The starting design was a 64-residue minibinder that lay against its target, a cyanobacterial REase AHJR-like domain-containing protein, with one strand and one helix doing most of the touching. No binding was measured for this account, and every structure and effect described is a prediction.

Target sequence: MSYHKHQSLLEHRRVLTLAREYRSEGYDVTVYPDAKELPEPLSKCPVDLVARGEDSVIAVEVRTRESLTLKGLEDLRRIAETVKHIPGWVFELVVTNPRKPRNVGSTDV

Starting binder: RRRLSIDALRVEHEFPDGSGNPMTIRVTFDDFDEDSEEEVRRLFRFLRRAFAASKLFLEFRFRR

The predicted pose of the binder on its target:
């Protein structure tokens, strides 16, 4: 298993939550698919999960607002352009907004 | 609250070759609320600009 993401715990938890939600909707979900688990055009575009349904397949990427950079968007554009040419596939970008802990990071307070 | 109606940020584009495979990028904003509206607008403009060359249809969703 090739795990290419060591992002925040929040981002990881969001991927798992999305997988659960898609599974409850009847999708067959692969979390952090290896390149061989993707269509060849996507083998160079790692995605966080793939939800395979009866009518469509959803490729999902999770980002925080802090990871939405010009460079990060270049990767997202590449994924979107690739998915555009695969019939029945759609791309979903989930932007998670982790709440800033305001004065709640210490057990003393 | 009244700013939540900006979910009409969808922009529909024709595909250049007219093949009729409309590409939708679904953007889900997780844990955003009215205190985050200005940031959502900024992100929306940023994403529209970033995906303009790809001629994608953006569909926005909000989750708690």
């Amino acid at each position: 298993m090739s795990y290419h993401k060591h992002q925040s715990l929040l981002e990881h938890r969001r991927v798992l939550t999305l997988a659960r939600e898609y599974r409850s909707e009847g999708y067959d979900v692969t979390v952090y698919p290896d390149a061989k688990e993707l269509p060849e055009p996507l083998s160079k575009c790692p995605v966080d999960l793939v939800a395979r349904g009866e009518d469509s397949v959803i490729a999902v990427e999770v980002r925080t607002r802090e990871s939405l950079t010009l460079k990060g968007l270049e990767d997202l554009r590449r994924i979107a352009e690739t998915v555009k040419h695969i019939p029945g596939w759609v791309f979903e970008l989930v932007v998670t907004n982790p709440r800033k802990p305001r004065n709640v990071g210490s057990t003393d307070v | 609250r009244r700013r939540l109606s900006i979910d009409a940020l969808r922009v529909e584009h024709e595909f250049p070759d007219g093949s009729g495979n409309p590409m939708t990028i679904r953007v889900t904003f997780d844990d955003f609320d009215e205190d985050s509206e200005e940031e959502v607008r900024r992100l929306f403009r940023f994403l529209r600009r970033a995906f303009a060359a790809s001629k994608l249809f953006l569909e926005f969703r909000f989750r708690r």

The binder's first strand paired with a target strand, with backbone hydrogen bonds running from binder R26, T28 and D30 to target F91, L93, V95 and N97. On the binder's second helix, F46, L47, A50 and F51 met a hydrophobic surface that included target L68, L73, L76 and L93. Salt bridges joined binder D30, D33, E39 and R63 to target R14, R99, R65 and E21, respectively. Each mutant carried replacements in the binder and was compared with the baseline, the best design up to that point.

The first mutant combined F29N and E39Q, and the modelled interface deteriorated. No reliable binding pose emerged. F29, in the first strand, had rested against target V95, while helical E39 had formed the salt bridge with target R65. Losing either the hydrophobic ring or the charge could have been responsible.

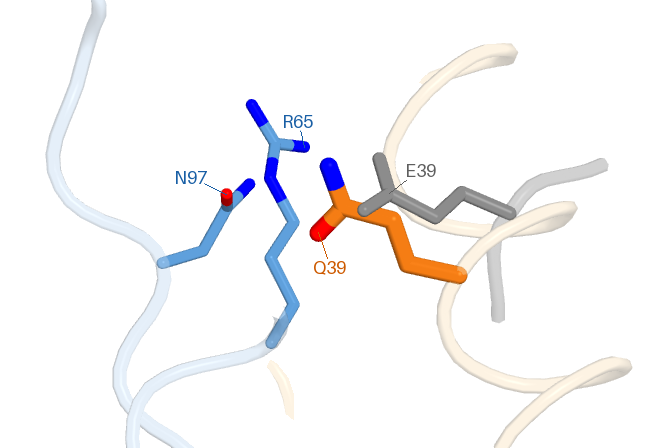
E39Q near target R65 and N97, with the mutant overlaid on the earlier pose, the old side chain in gray, the new in orange and target residues in blue. These views use one predicted model apiece and draw its polar contacts as dashes; the discussion ignores those that don't recur across predictions.

L56V left the modelled interface essentially unchanged. The leucine, in the loop after the second helix, had leaned on target A80, whereas valine only grazed target K84. A slightly smaller hydrophobic residue seemed tolerable, but it was not adopted.

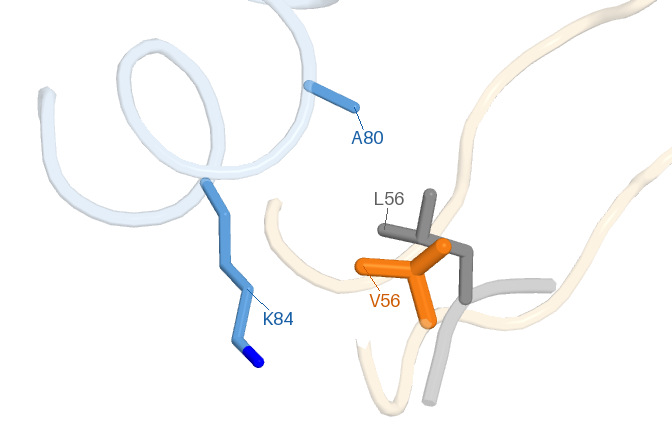
L56V beside target A80 and K84.

With S36D, the modelled interface improved. The loop serine had scarcely reached target N97. Aspartate made a hydrogen bond to it, and binder D31 gained a backbone hydrogen bond to the same residue. A carboxylate is a good hydrogen-bond acceptor and probably helped secure this loop. The mutant became the baseline.

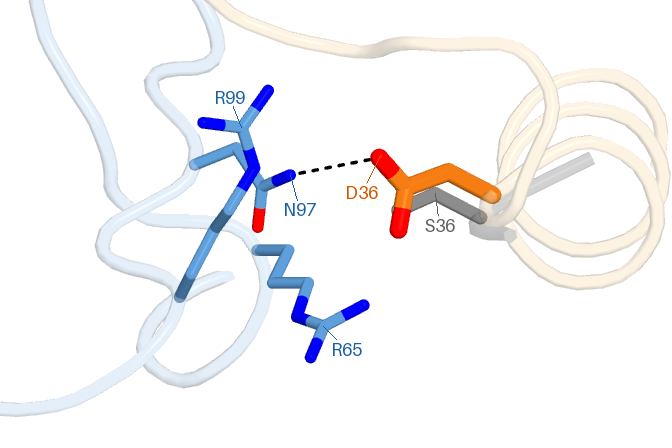
S36D with target R65, N97 and R99.

L56A made the modelled interface deteriorate. In this baseline, leucine touched target A80 and K84, but alanine kept no consistent contact, presumably because a methyl group was too short. Contacts also rearranged farther away, where binder D36 lost its hydrogen bond to target N97.

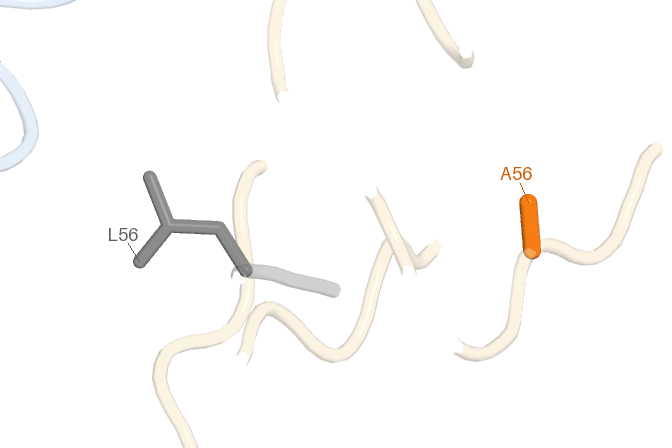
L56A, with the old binder overlaid on the new pose and no target residue near enough to draw.

The modelled interface deteriorated with L43F, in the second helix. Phenylalanine kept the leucine's contact with target R65 and added target L68, but the bonds from binder D30 to target T96 and from binder D33 to target R99 disappeared. The larger ring may have disturbed the neighboring fit.

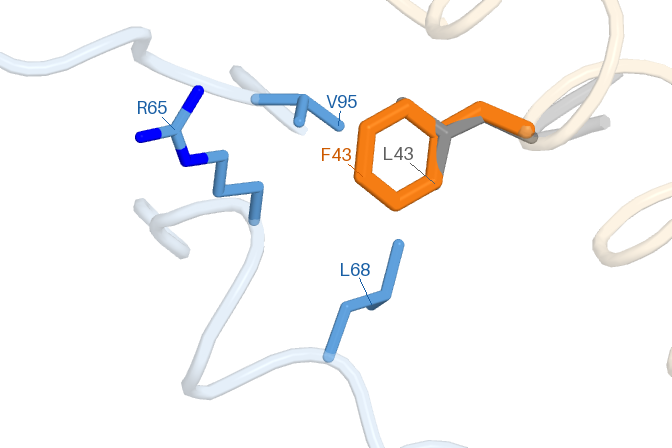
L43F among target R65, L68 and V95.

When D30A and L56F were introduced together, the modelled interface improved. A30 gave up the salt bridge with target R14 and the hydrogen bond to target T96, yet still touched R14 and preserved the strand pairing. F56 spread across target A80, E81 and K84, where a broad ring could plausibly cover the nonpolar parts of the side chains. Neither replacement could be credited alone, and both entered the baseline.

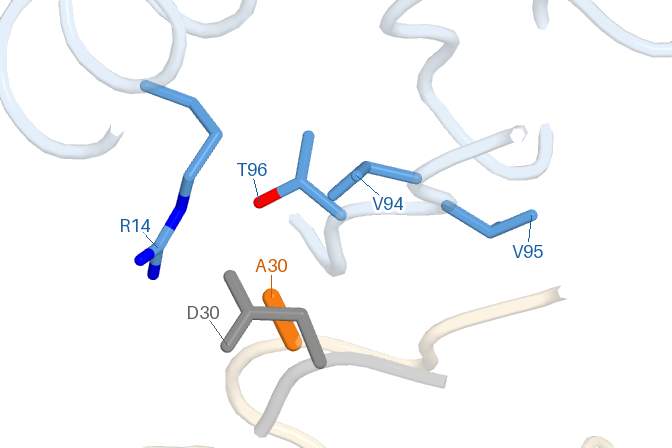
D30A with target R14, V94, V95 and T96.

Next came F56E with R63Q, and the modelled interface deteriorated. Glutamate abandoned the ring's contacts with target A80, E81 and K84. In the binder's second strand, glutamine lost the arginine's contact with target L18 and its salt bridge with target E21. Either loss might explain the result.

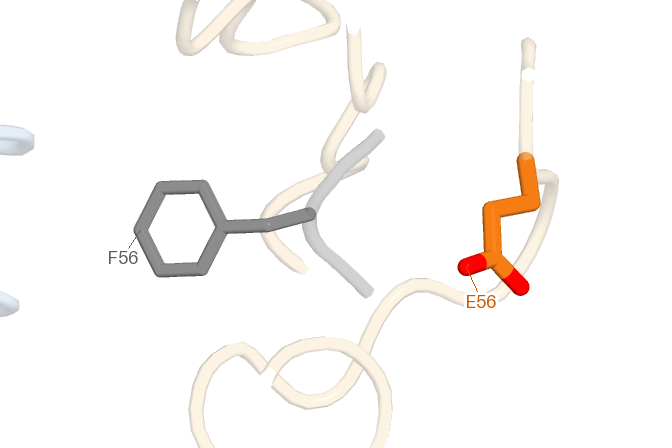
F56E, with the old binder overlaid on the new pose and no target residue within drawing range.

Pairing T28F with D31K caused the modelled interface to deteriorate sharply. The pose shifted, so that position 28 bonded to the backbone of target V95 and N97 instead of L93 and V95, suggesting that the strand had slipped. The threonine's hydrogen bond to target E92 was gone. D31 had formed a salt bridge with target R14, whereas K31 merely brushed target R99, a like charge. The effects of added bulk and reversed charge could not be separated.

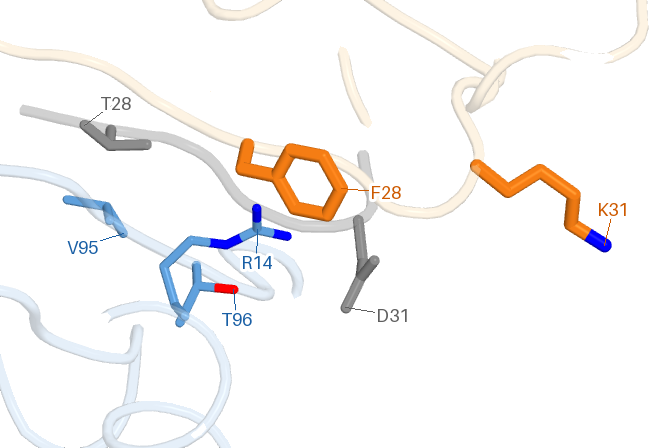
T28F and D31K near target R14, V95 and T96, with the old binder overlaid on the new pose.

The modelled interface deteriorated when the second helix received A50G and S54T. A50 had nestled against target L73 and made a backbone hydrogen bond to target R77, but glycine hardly touched either. T54 lost the serine's faint contacts with target R77 and E81, and binder F56 left target A80 and E81. Both new residues generally favor helices less than those they replaced, so this end of the helix may have loosened.

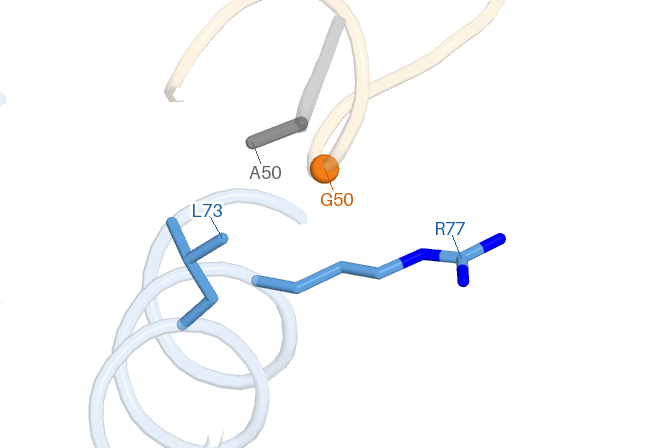
A50G beside target L73 and R77.

For F56G with R64E, the modelled interface deteriorated. Glycine had no side chain to lay against target A80, E81 and K84, while the binder's terminal residue only skimmed target R14 with either charge. Loss of the ring was the likelier cause, although it was not isolated.

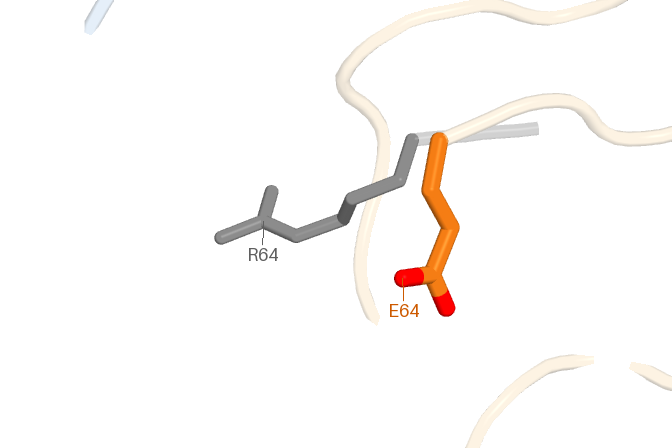
R64E, with no target residue close enough to be shown.

D31G and F32Y, in the loop after the first strand, together improved the modelled interface. G31 surrendered the salt bridge with target R14 but retained the backbone hydrogen bond to target N97. Y32 stayed against target V95, T96 and N97 and no longer touched target R65. Binder P22 also reached target K84. These contacts did not clearly explain the gain, though glycine may have eased the turn. Both replacements were carried into the baseline.

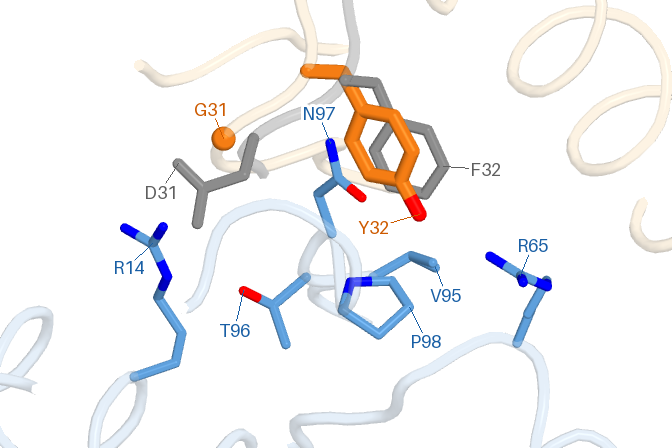
F32Y and D31G amid target R14, R65, V95, T96, N97 and P98.

With M23N and T28A, the modelled interface deteriorated. In the loop before the first strand, N23 traded methionine's nonpolar contact with target K84 for a hydrogen bond. A28 maintained the backbone pairing but lost the hydrogen bond to target E92 and the contact with target V94. This mutant alone could not show which change mattered.

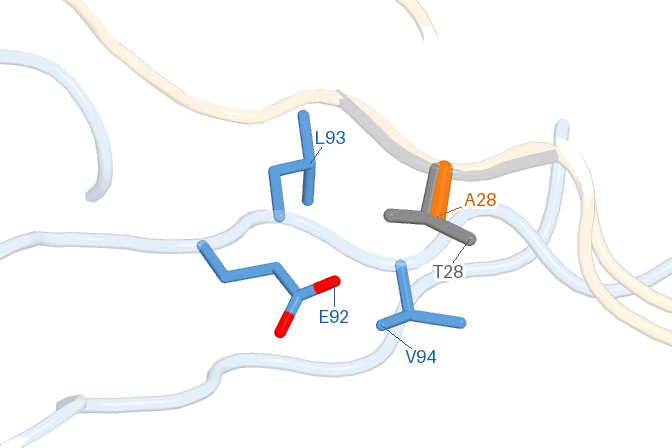
T28A opposite target E92, L93 and V94.

The modelled interface held steady with E38A and K55G, and the baseline was kept. Neither helical position 38 nor loop position 55 of the binder engaged the target consistently before or after, which probably explained the tolerance.

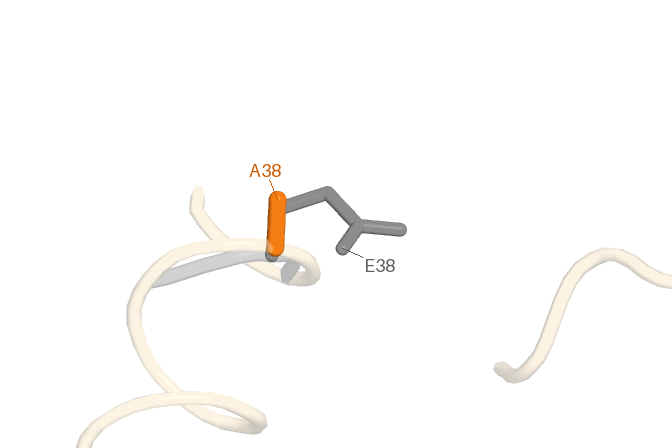
E38A, with no target residue lying close enough to draw.

V27G with G31P made the modelled interface deteriorate severely. The mutant had no dependable pose. V27 had only lightly touched target L93 and V95, but valine favors a strand far more than glycine does. G31 had made a backbone hydrogen bond to target N97, and proline both lacks an amide hydrogen and restricts the turn. Either replacement might have undermined the pairing.

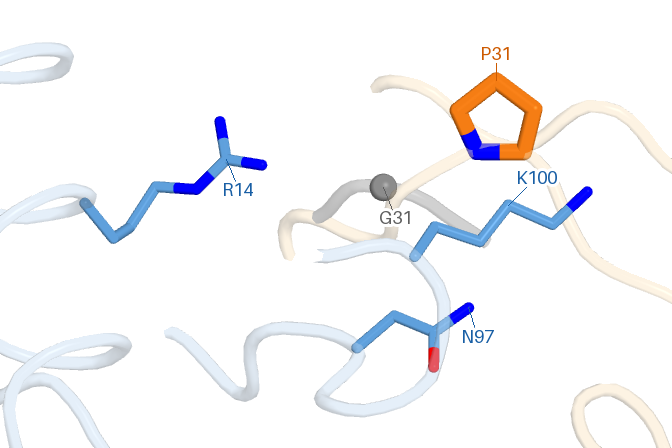
G31P near target R14, N97 and K100, with the mutant overlaid on the earlier pose.

On introducing A30E, the modelled interface deteriorated steeply. Glutamate kept the backbone pairing and even added a salt bridge with target R14 and a hydrogen bond to target T96. However, binder D36 lost its bonds to target N97 and R99, and binder P22 left target K84. The long side chain may have made its own contacts at the expense of the wider fit.

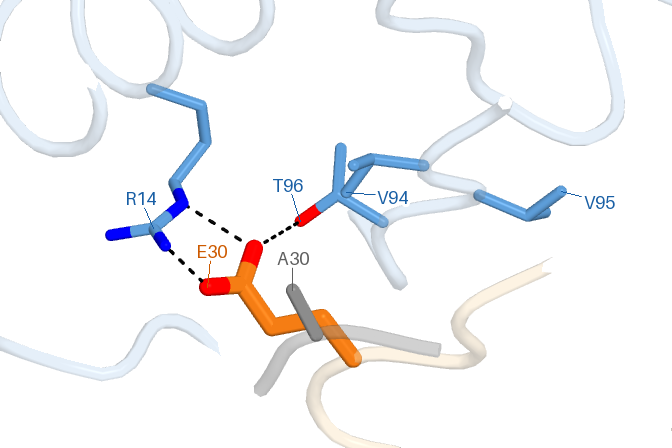
A30E with target R14, V94, V95 and T96.

Tested alone, T28A made the modelled interface deteriorate. The backbone bonds again survived, while the side-chain contacts with target E92 and V94 vanished. Threonine's hydroxyl and branched shape apparently suited this mixed polar and nonpolar spot.

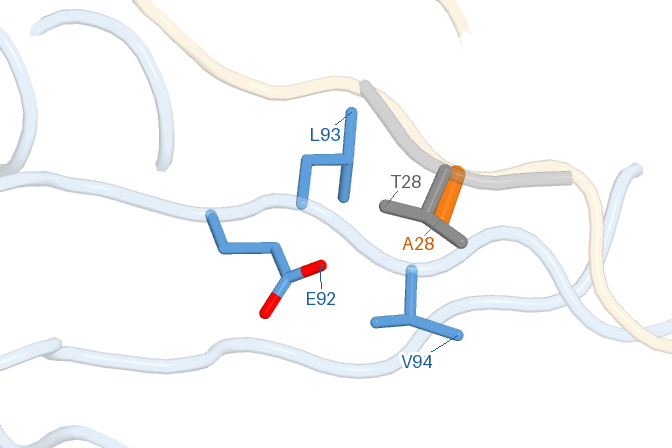
T28A on its own, facing target E92, L93 and V94.

M23N by itself made no appreciable difference to the modelled interface and was not kept. Asparagine only glanced off target K84, where methionine had rested. That contact seemed dispensable, pointing to T28A as the main liability in their earlier combination.

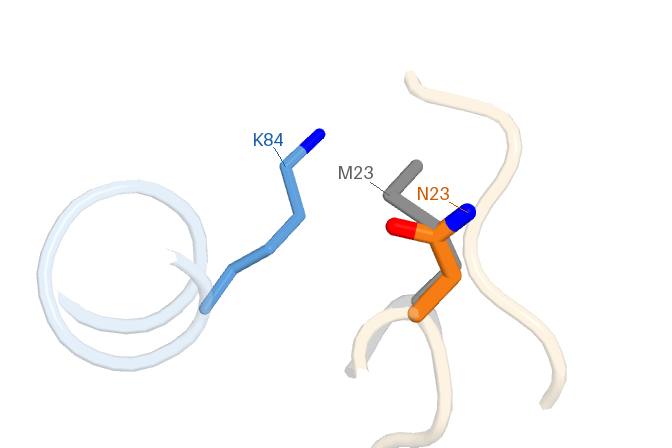
M23N next to target K84.

Combining R26Y and T28A led the modelled interface to deteriorate. Y26 preserved the arginine's backbone bonds and its contact with target E92, and also reached target V90. A28 once more lacked threonine's side-chain contacts. Tyrosine did not make up for that loss, and its own effect remained uncertain.

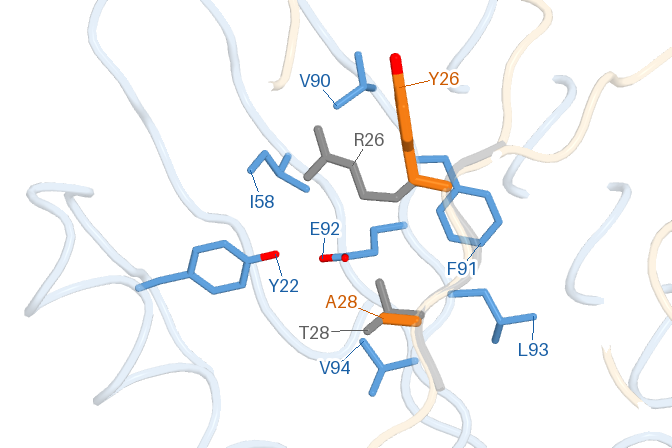
R26Y and T28A with target Y22, I58, V90, F91, E92, L93 and V94.

The best design overall carried D30A, D31G, F32Y, S36D and L56F. Its modelled interface was greatly improved over the start and was predicted with confidence.

Final binder: RRRLSIDALRVEHEFPDGSGNPMTIRVTFAGYDEDDEEEVRRLFRFLRRAFAASKFFLEFRFRR

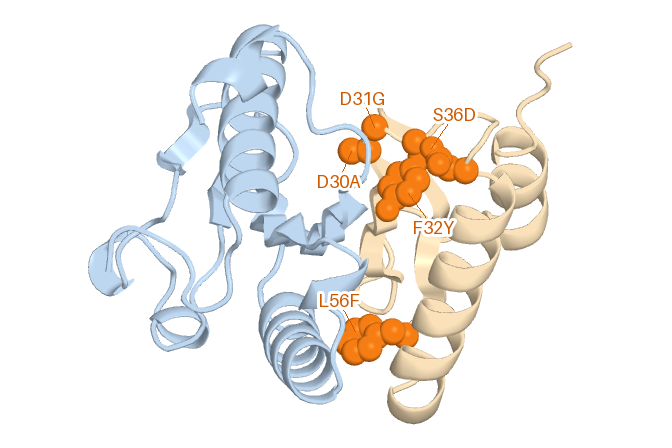
The whole final complex, with the target in pale blue, the binder in pale orange and side chains that differ from the start as orange spheres.

Taken together, the predictions favored a binder strand paired along target F91 to N97, with threonine at binder position 28 to meet target E92 and V94. They favored a small residue at binder position 30, followed by glycine and an aromatic ring, and an aspartate at 36 facing target N97 and R99. Binder position 56 did best with a sizeable hydrophobic side chain over target A80, E81 and K84. The best model also retained hydrophobic helix residues against target L68, L73 and L76, and salt bridges from binder E39 and R63 to target R65 and E21, though the individual worth of these contacts was not established.

The predictions disfavored alanine at binder positions 28 and 56, phenylalanine at 43 and glutamate at 30. Paired replacements also cautioned against bulk at 28, lysine or proline at 31, and glycine at 27, 50 or 56. A salt bridge with target R14 was not worth pursuing for its own sake, since the favored designs gave it up while keeping the strand paired.